Student: What surface of the bacterial CRISPR-associated endoribonuclease Cas2 does this nanobody cover?

Tutor: Mostly two helical stretches and an adjoining loop, where exposed hydrophobic side chains lie among charged ones. Every structure and binding outcome here is computed, not measured.

Student: The target's sequence is: MPMTVVVTRDVADRYRGFLASVMPEVAPGVYVSPEVSRAVRERIWTVLSDWWATMPGGSVVMSWRDGTSAGGLGLAMLGTPPVELADLDGVLVVRRKASTPPVL

The starting nanobody, numbered sequentially rather than by an antibody scheme, is: QVQLQESGGGLVQAGGSLRLSCAASGRSIDLYFMGWYRQAPGKERELVATITEGGGTDYADSVRGRFTIARDNAKNTVYLQMNSLNPEDTAVYYCNAFRIGKYGGKLEDYWGQGTQVTVSS

In silico complex, binder last:
Amino acid sequence: MPMTVVVTRDVADRYRGFLASVMPEVAPGVYVSPEVSRAVRERIWTVLSDWWATMPGGSVVMSWRDGTSAGGLGLAMLGTPPVELADLDGVLVVRRKASTPPVL
Amino acid sequence: QVQLQESGGGLVQAGGSLRLSCAASGRSIDLYFMGWYRQAPGKERELVATITEGGGTDYADSVRGRFTIARDNAKNTVYLQMNSLNPEDTAVYYCNAFRIGKYGGKLEDYWGQGTQVTVSS
């Protein structure tokens, strides 16, 4: 099963409480599981996004294996500037975007 | 496998209170993460309150201090006590029960049909 990782920093207790109930907390604010399907991952992200819409603060990053994305890496973020993943001749690179908000 | 039926909605004046109930059948809810969502006309569905299988609660900032979620596993029911209601609370309120197995195993995700809450000014 592909690994899913969620990393949080300085988020409200609701985020940590929920994530701990559905994923092992292997370090403070770091949650990992090899058992997360697409449906489960999307449901988890919906919960996090719902809380973010009404109580933003800190940051949340979710990463998973995604064969349809550059380098096979799925990435979702709250509270951090967006980054771009690109494949330059088989090398996965990360670029910081300007301050312009991303179009979802 | 789990069926959810909301009740307790209706018309109420601003400043008033309502108590919503979500009765579950088919299976006990004691292993489920329970939540209330709402959807106002022209808006996306938003989370209002959650309660874990162990009783831990969380709330949207817009309702914190005014709404209280509670579970009664013996009655297989979850409640949303809504106090100090204002017109912005007008929405259809939905009950949700979900369970994700340890380490992100199988997903069970059940929704009720909704109950209308209308707060007049």

Binder G56, in CDR2, has no steady contact. Is G56D likely to hurt the interaction?

Tutor: No, it probably stays the same, although the variant's placement is uncertain. We keep the parent, our best design so far.

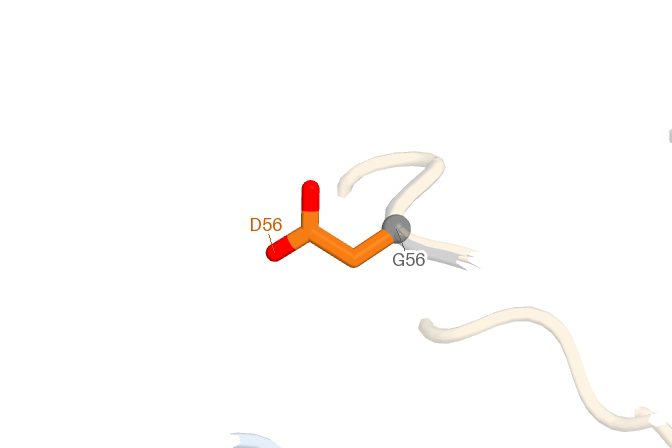
G56D overlaid on the parent, with the old side chain gray, the new one orange and no target residue (otherwise blue) close enough to show. In every panel, a dashed line is a polar contact in that particular model; the text follows the consensus of the predictions, so the two can differ.

Student: In CDR3, binder G104 makes a backbone hydrogen bond with target V22. Does G104D give a better or a worse binder?

Tutor: A better one is predicted, and it becomes the parent. D104 only grazes target E35, but binder K102 now hydrogen-bonds to the backbone of target A20 and lies against S21 and V22. Replacing the flexible glycine may reshape the loop.

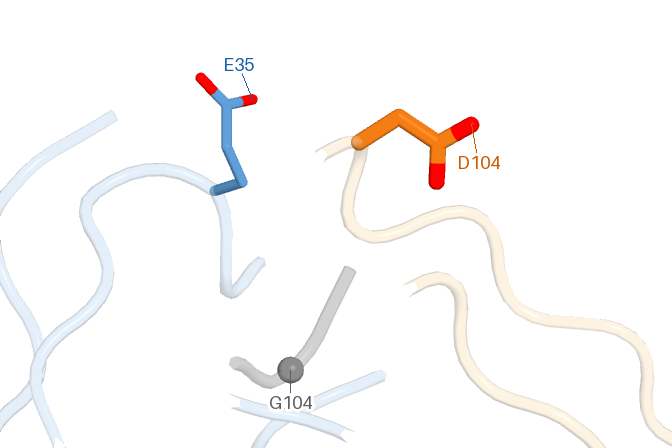
G104D beside target E35, with the two binders overlaid.

Student: Binder F33, in CDR1, rests on target F18 and V47. Does F33Y make the association less stable?

Tutor: Yes, much less in the prediction, which finds no reliable pose. The added hydroxyl may fit poorly in this parent.

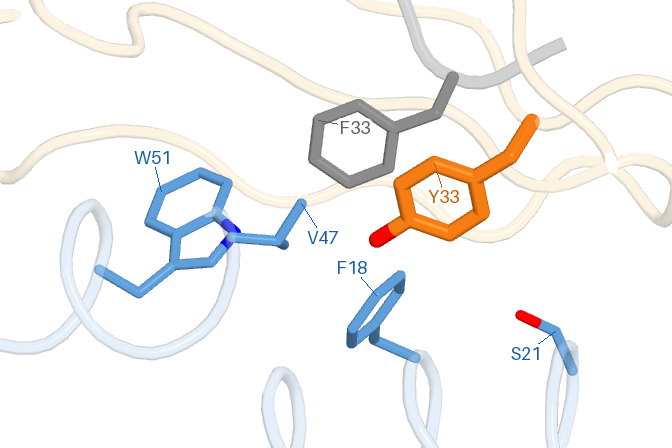
F33Y with target F18, S21, V47 and W51.

Student: Binder I100, in CDR3, sits against target V22, V40 and I44. Is I100V likely to hurt?

Tutor: Yes, the predicted loss is large, and the pose becomes uncertain. Valine is one carbon smaller and may underfill this hydrophobic patch.

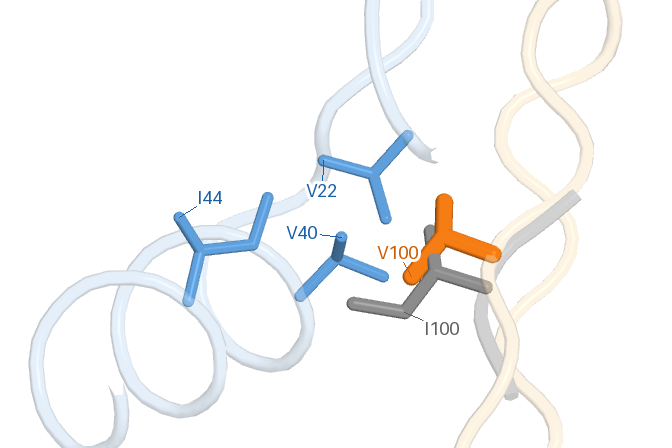
I100V with target V22, V40 and I44.

Student: In CDR3, binder F98 contacts target F18, R43 and V47, while K102 bonds to A20 and lies along S21 to P24. Is F98R/K102L better or worse?

Tutor: Worse, as modelled, with no dependable pose. Arginine could repel target R43, and leucine lacks lysine's hydrogen-bonding tip, so either may be responsible.

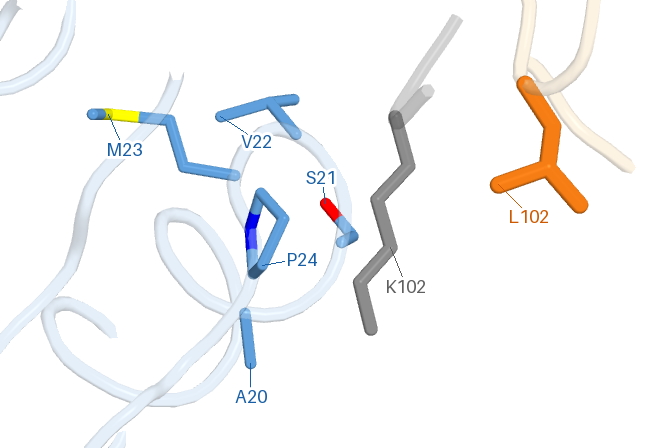
K102L overlaid on the parent, with target A20 to P24.

Student: Binder Y59, in CDR2, just brushes target T54. Does Y59N/F98L, which also replaces that ring at 98, destabilize the association?

Tutor: No, it is predicted to become more stable, and both mutations carry forward. N59 still brushes T54, L98 keeps F18 and R43 but leaves V47, and binder Y37 gains a hydrogen bond to target D50. Position 98 seems not to need a ring, though neither mutation can take the credit alone.

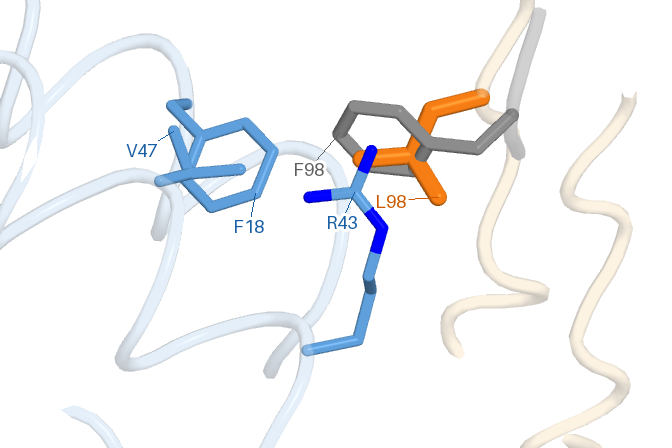
F98L with target F18, R43 and V47.

Student: Binder F33 now rests on target V47 and W51, and G56 still has no steady partner. Is F33Y/G56D likely to hurt?

Tutor: No, it should actually help, and this becomes the parent. Y33 keeps both contacts and hydrogen-bonds to W51, D56 finds no steady partner, and the Y37 bond disappears. Neither mutation helped alone earlier, so their effect apparently depends on each other or on the changed parent.

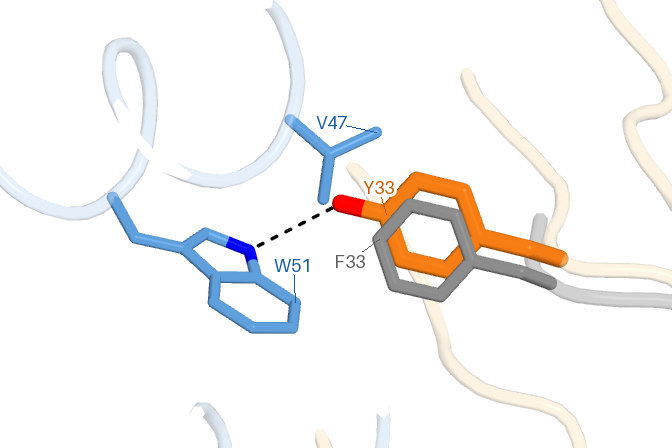
F33Y with target V47 and W51.

Student: With binder Y33 on target V47 and W51, and K102 along A20 to P24, is Y33R/K102L better or worse?

Tutor: Far worse, by prediction. R33 contacts only target F18, and L102 loses A20 and P24, although the Y37 bond returns. Losing the ring, the lysine's hydrogen bond or both could explain it.

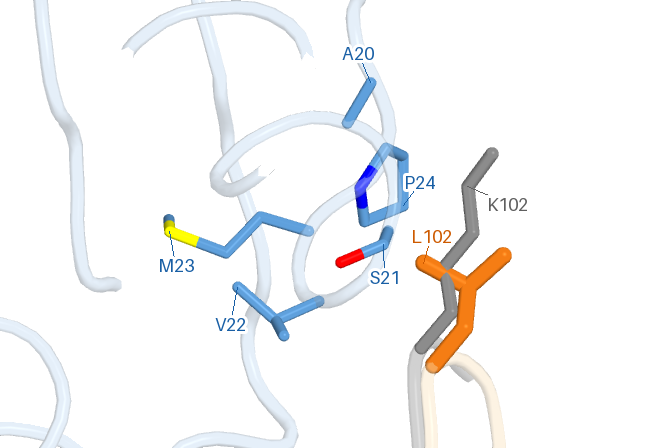
K102L with target A20 to P24.

Student: Binder D58, in CDR2, forms a salt bridge with target R14, hydrogen-bonds to T54 and touches W51. Does D58L destabilize the association?

Tutor: No, the computed association is more stable, giving a new parent. L58 nestles against target R14, W51, T54 and M55. Binder D56 now engages R14, T50 meets W51, and Y33 trades V47 and its hydrogen bond for F18. Leucine probably suits this largely nonpolar corner, while D56 looks after the charge.

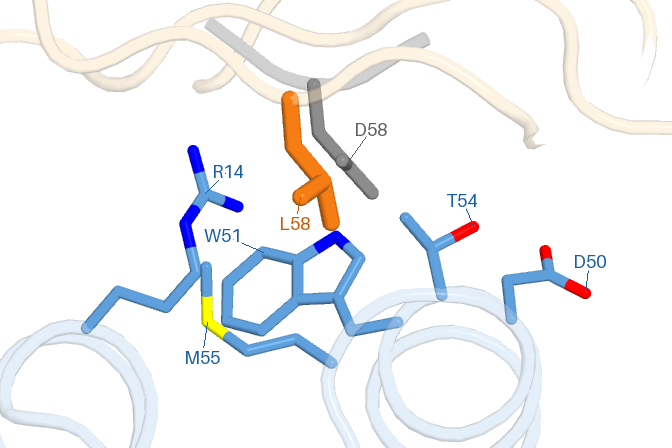
D58L with target R14, D50, W51, T54 and M55.

Student: Binder D56 holds target R14 by a salt bridge and a backbone hydrogen bond, and G105 in CDR3 skims E35 and V40. Is D56N/G105F likely to hurt?

Tutor: Yes, badly, and no trustworthy pose is predicted. Asparagine removes the charge and phenylalanine may crowd the loop, but their effects can't be separated.

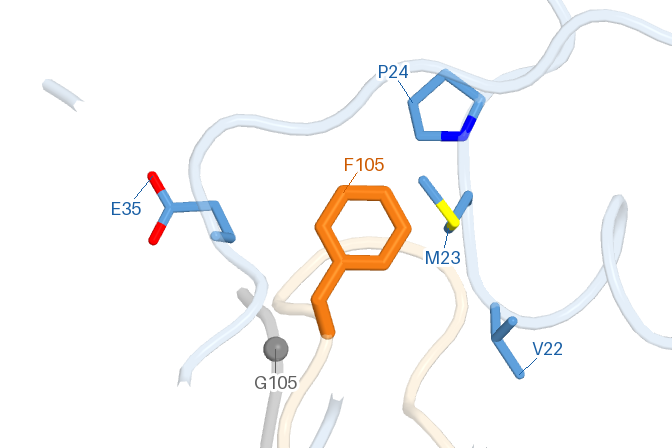
G105F overlaid on the parent, with target V22, M23, P24 and E35.

Student: Binder D104 only grazes target E35. Is D104N better or worse?

Tutor: Neither; predicted binding stays comparable, so we keep the parent. N104 grazes E35 too, which suggests the charge matters little here.

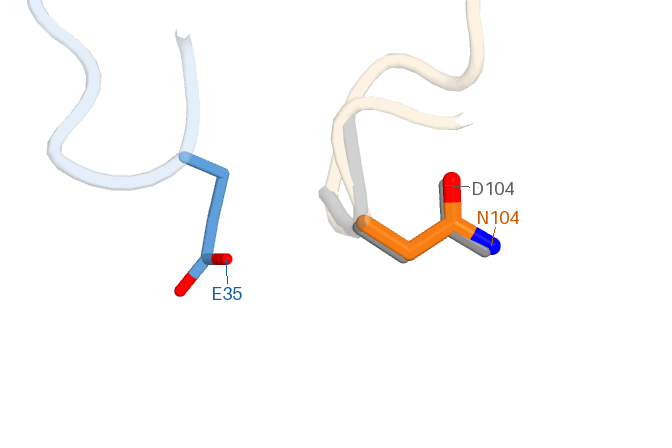
D104N beside target E35.

Student: Binder L58 contacts target R14, W51, T54 and M55, and L98 leans on R43. Does L58H/L98T destabilize the association?

Tutor: Yes, greatly, in the model. H58 hydrogen-bonds to the backbone of target D50 but leaves R14 and M55, while T98 hydrogen-bonds to R43. The new bonds apparently don't make up for the two leucines.

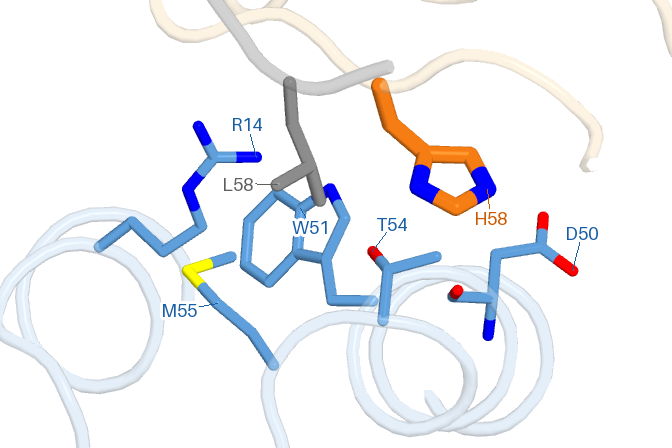
L58H with target R14, D50, W51, T54 and M55.

Student: Binder L107, in CDR3, lies against target A39 and R43. Is L107Q likely to hurt?

Tutor: Yes, a large loss is expected, with no settled pose. A polar amide may be a poor partner for alanine and the arginine's hydrocarbon stem.

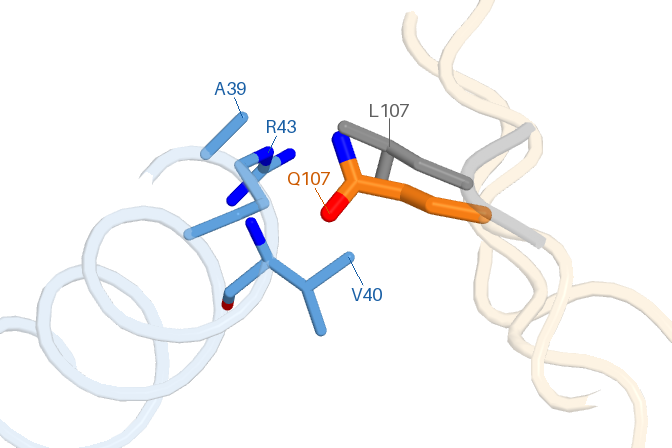
L107Q overlaid on the parent, with target A39, V40 and R43.

Student: Binder I100 still covers target V22, V40 and I44, and K102 runs along A20 to P24. Is I100F/K102V better or worse?

Tutor: It is predicted to be worse. F100 adds target F18 and R43, but V102 only brushes S21, and binder Y103 takes over the A20 bond. Several parent contacts vanish, including D56's backbone bond to R14. The larger ring or the shorter valine may unsettle the fit.

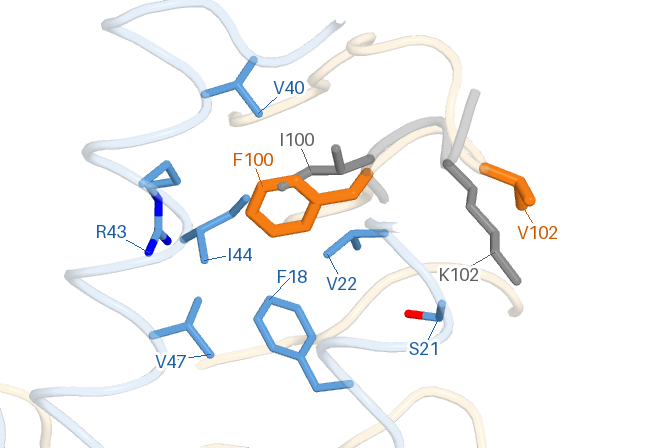
I100F/K102V with target F18, S21, V22, V40, R43, I44 and V47.

Student: Does L58S, replacing the binder's leucine against target R14, W51, T54 and M55, destabilize the association?

Tutor: Yes, the modelled association is far less stable. S58 hydrogen-bonds to R14 and T54 but leaves W51 and M55. With only one mutation involved, this points to nonpolar bulk mattering more here than hydrogen bonds.

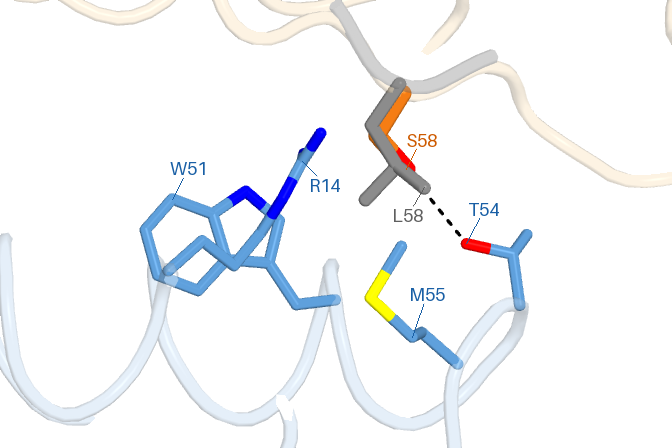
L58S with target R14, W51, T54 and M55.

Student: Binder Y33 rests on target F18 and W51, and L58 fills its corner beside W51. Is Y33I/L58N likely to hurt?

Tutor: Yes, it probably hurts a great deal. I33 keeps only F18. N58 hydrogen-bonds to target R14 and T54 and still touches W51, but loses M55, and binder D56 lets go of R14. Either mutation could contribute.

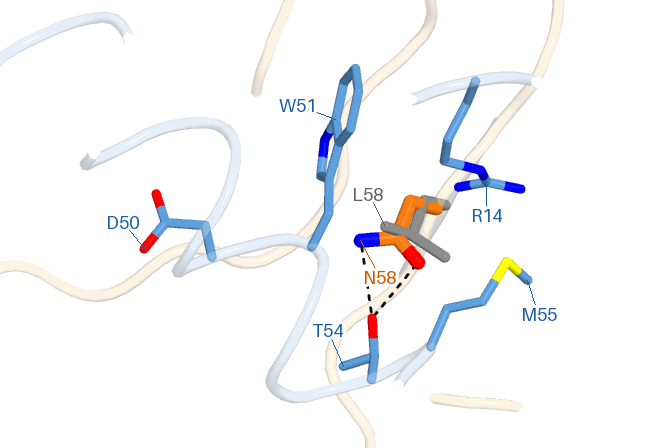
L58N with target R14, D50, W51, T54 and M55.

Student: And Y33I alone, replacing that ring on target F18 and W51: better or worse?

Tutor: Far worse, the prediction says. The binder shifts, I33 touches target F18 and S21, and binder L47 leaves target D50. A ring seems necessary to span F18 and W51.

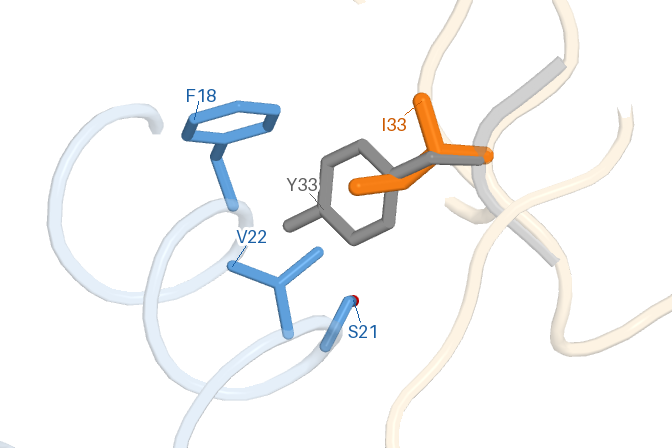
Y33I with target F18, S21 and V22, the two binders overlaid.

Student: Binder L58 sits by target R14 and W51, and L107 by A39 and R43. Does L58R/L107F destabilize the association?

Tutor: Yes, sharply, with no convincing pose predicted. Arginine might repel R14 and phenylalanine might be too bulky, but neither is isolated.

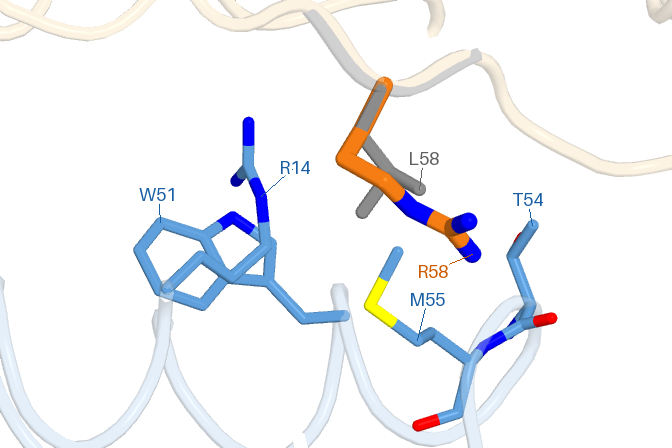
L58R overlaid on the parent, with target R14, W51, T54 and M55.

Student: Is L107Y, replacing the binder's leucine on target A39 and R43, likely to hurt?

Tutor: Yes, the expected loss is large. Y107 keeps both contacts and adds target V40, while binder Y33 leaves F18 and T50 leaves W51. The local contacts don't explain the loss, though the ring may nudge the whole binder.

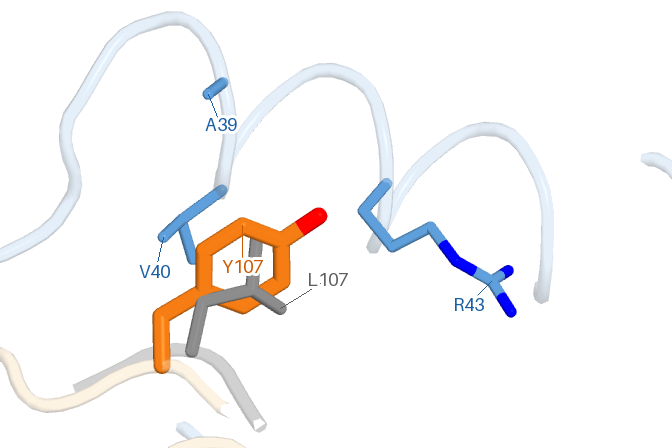
L107Y with target A39, V40 and R43.

Student: Which design is best overall?

Tutor: The parent carrying F33Y/G56D/D58L/Y59N/F98L/G104D, which has a confidently modelled interface and is predicted to bind far better than the start: QVQLQESGGGLVQAGGSLRLSCAASGRSIDLYYMGWYRQAPGKERELVATITEGGDTLNADSVRGRFTIARDNAKNTVYLQMNSLNPEDTAVYYCNALRIGKYDGKLEDYWGQGTQVTVSS

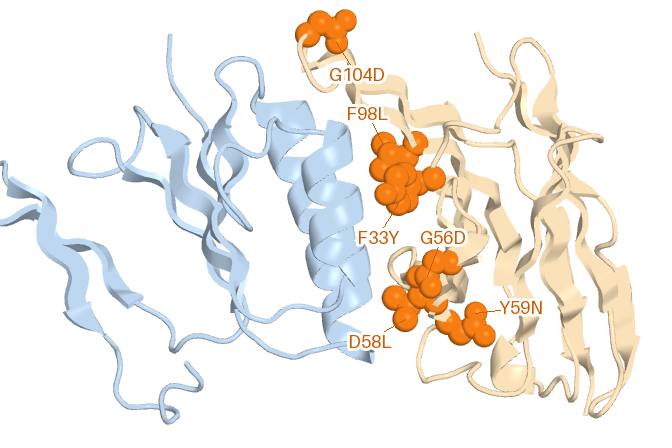
The final complex, with the target pale blue, the binder pale orange and the mutated side chains as orange spheres.

Student: So what does this target want from a binder?

Tutor: The predictions favor well-fitted hydrophobic side chains flanked by charged partners. They prefer an aromatic ring at binder 33 on target F18 and W51, with tyrosine helping only in the right context. Leucine suits 58, against W51, T54 and M55, and isoleucine suits 100, on V22, V40 and I44. Leucines at 98 and 107 lean on R43.

Around these, binder D56 pairs with target R14, binder N96 and D109 engage target R43, and binder K102 follows the A20 to P24 stretch, although none of those is changed alone in this setting. Position 104 accepts aspartate or asparagine.

The predictions argue against polar residues at 58, isoleucine at 33, valine at 100, and glutamine or tyrosine at 107. Extra hydrogen bonds or contacts don't appear to compensate for a poorer hydrophobic fit.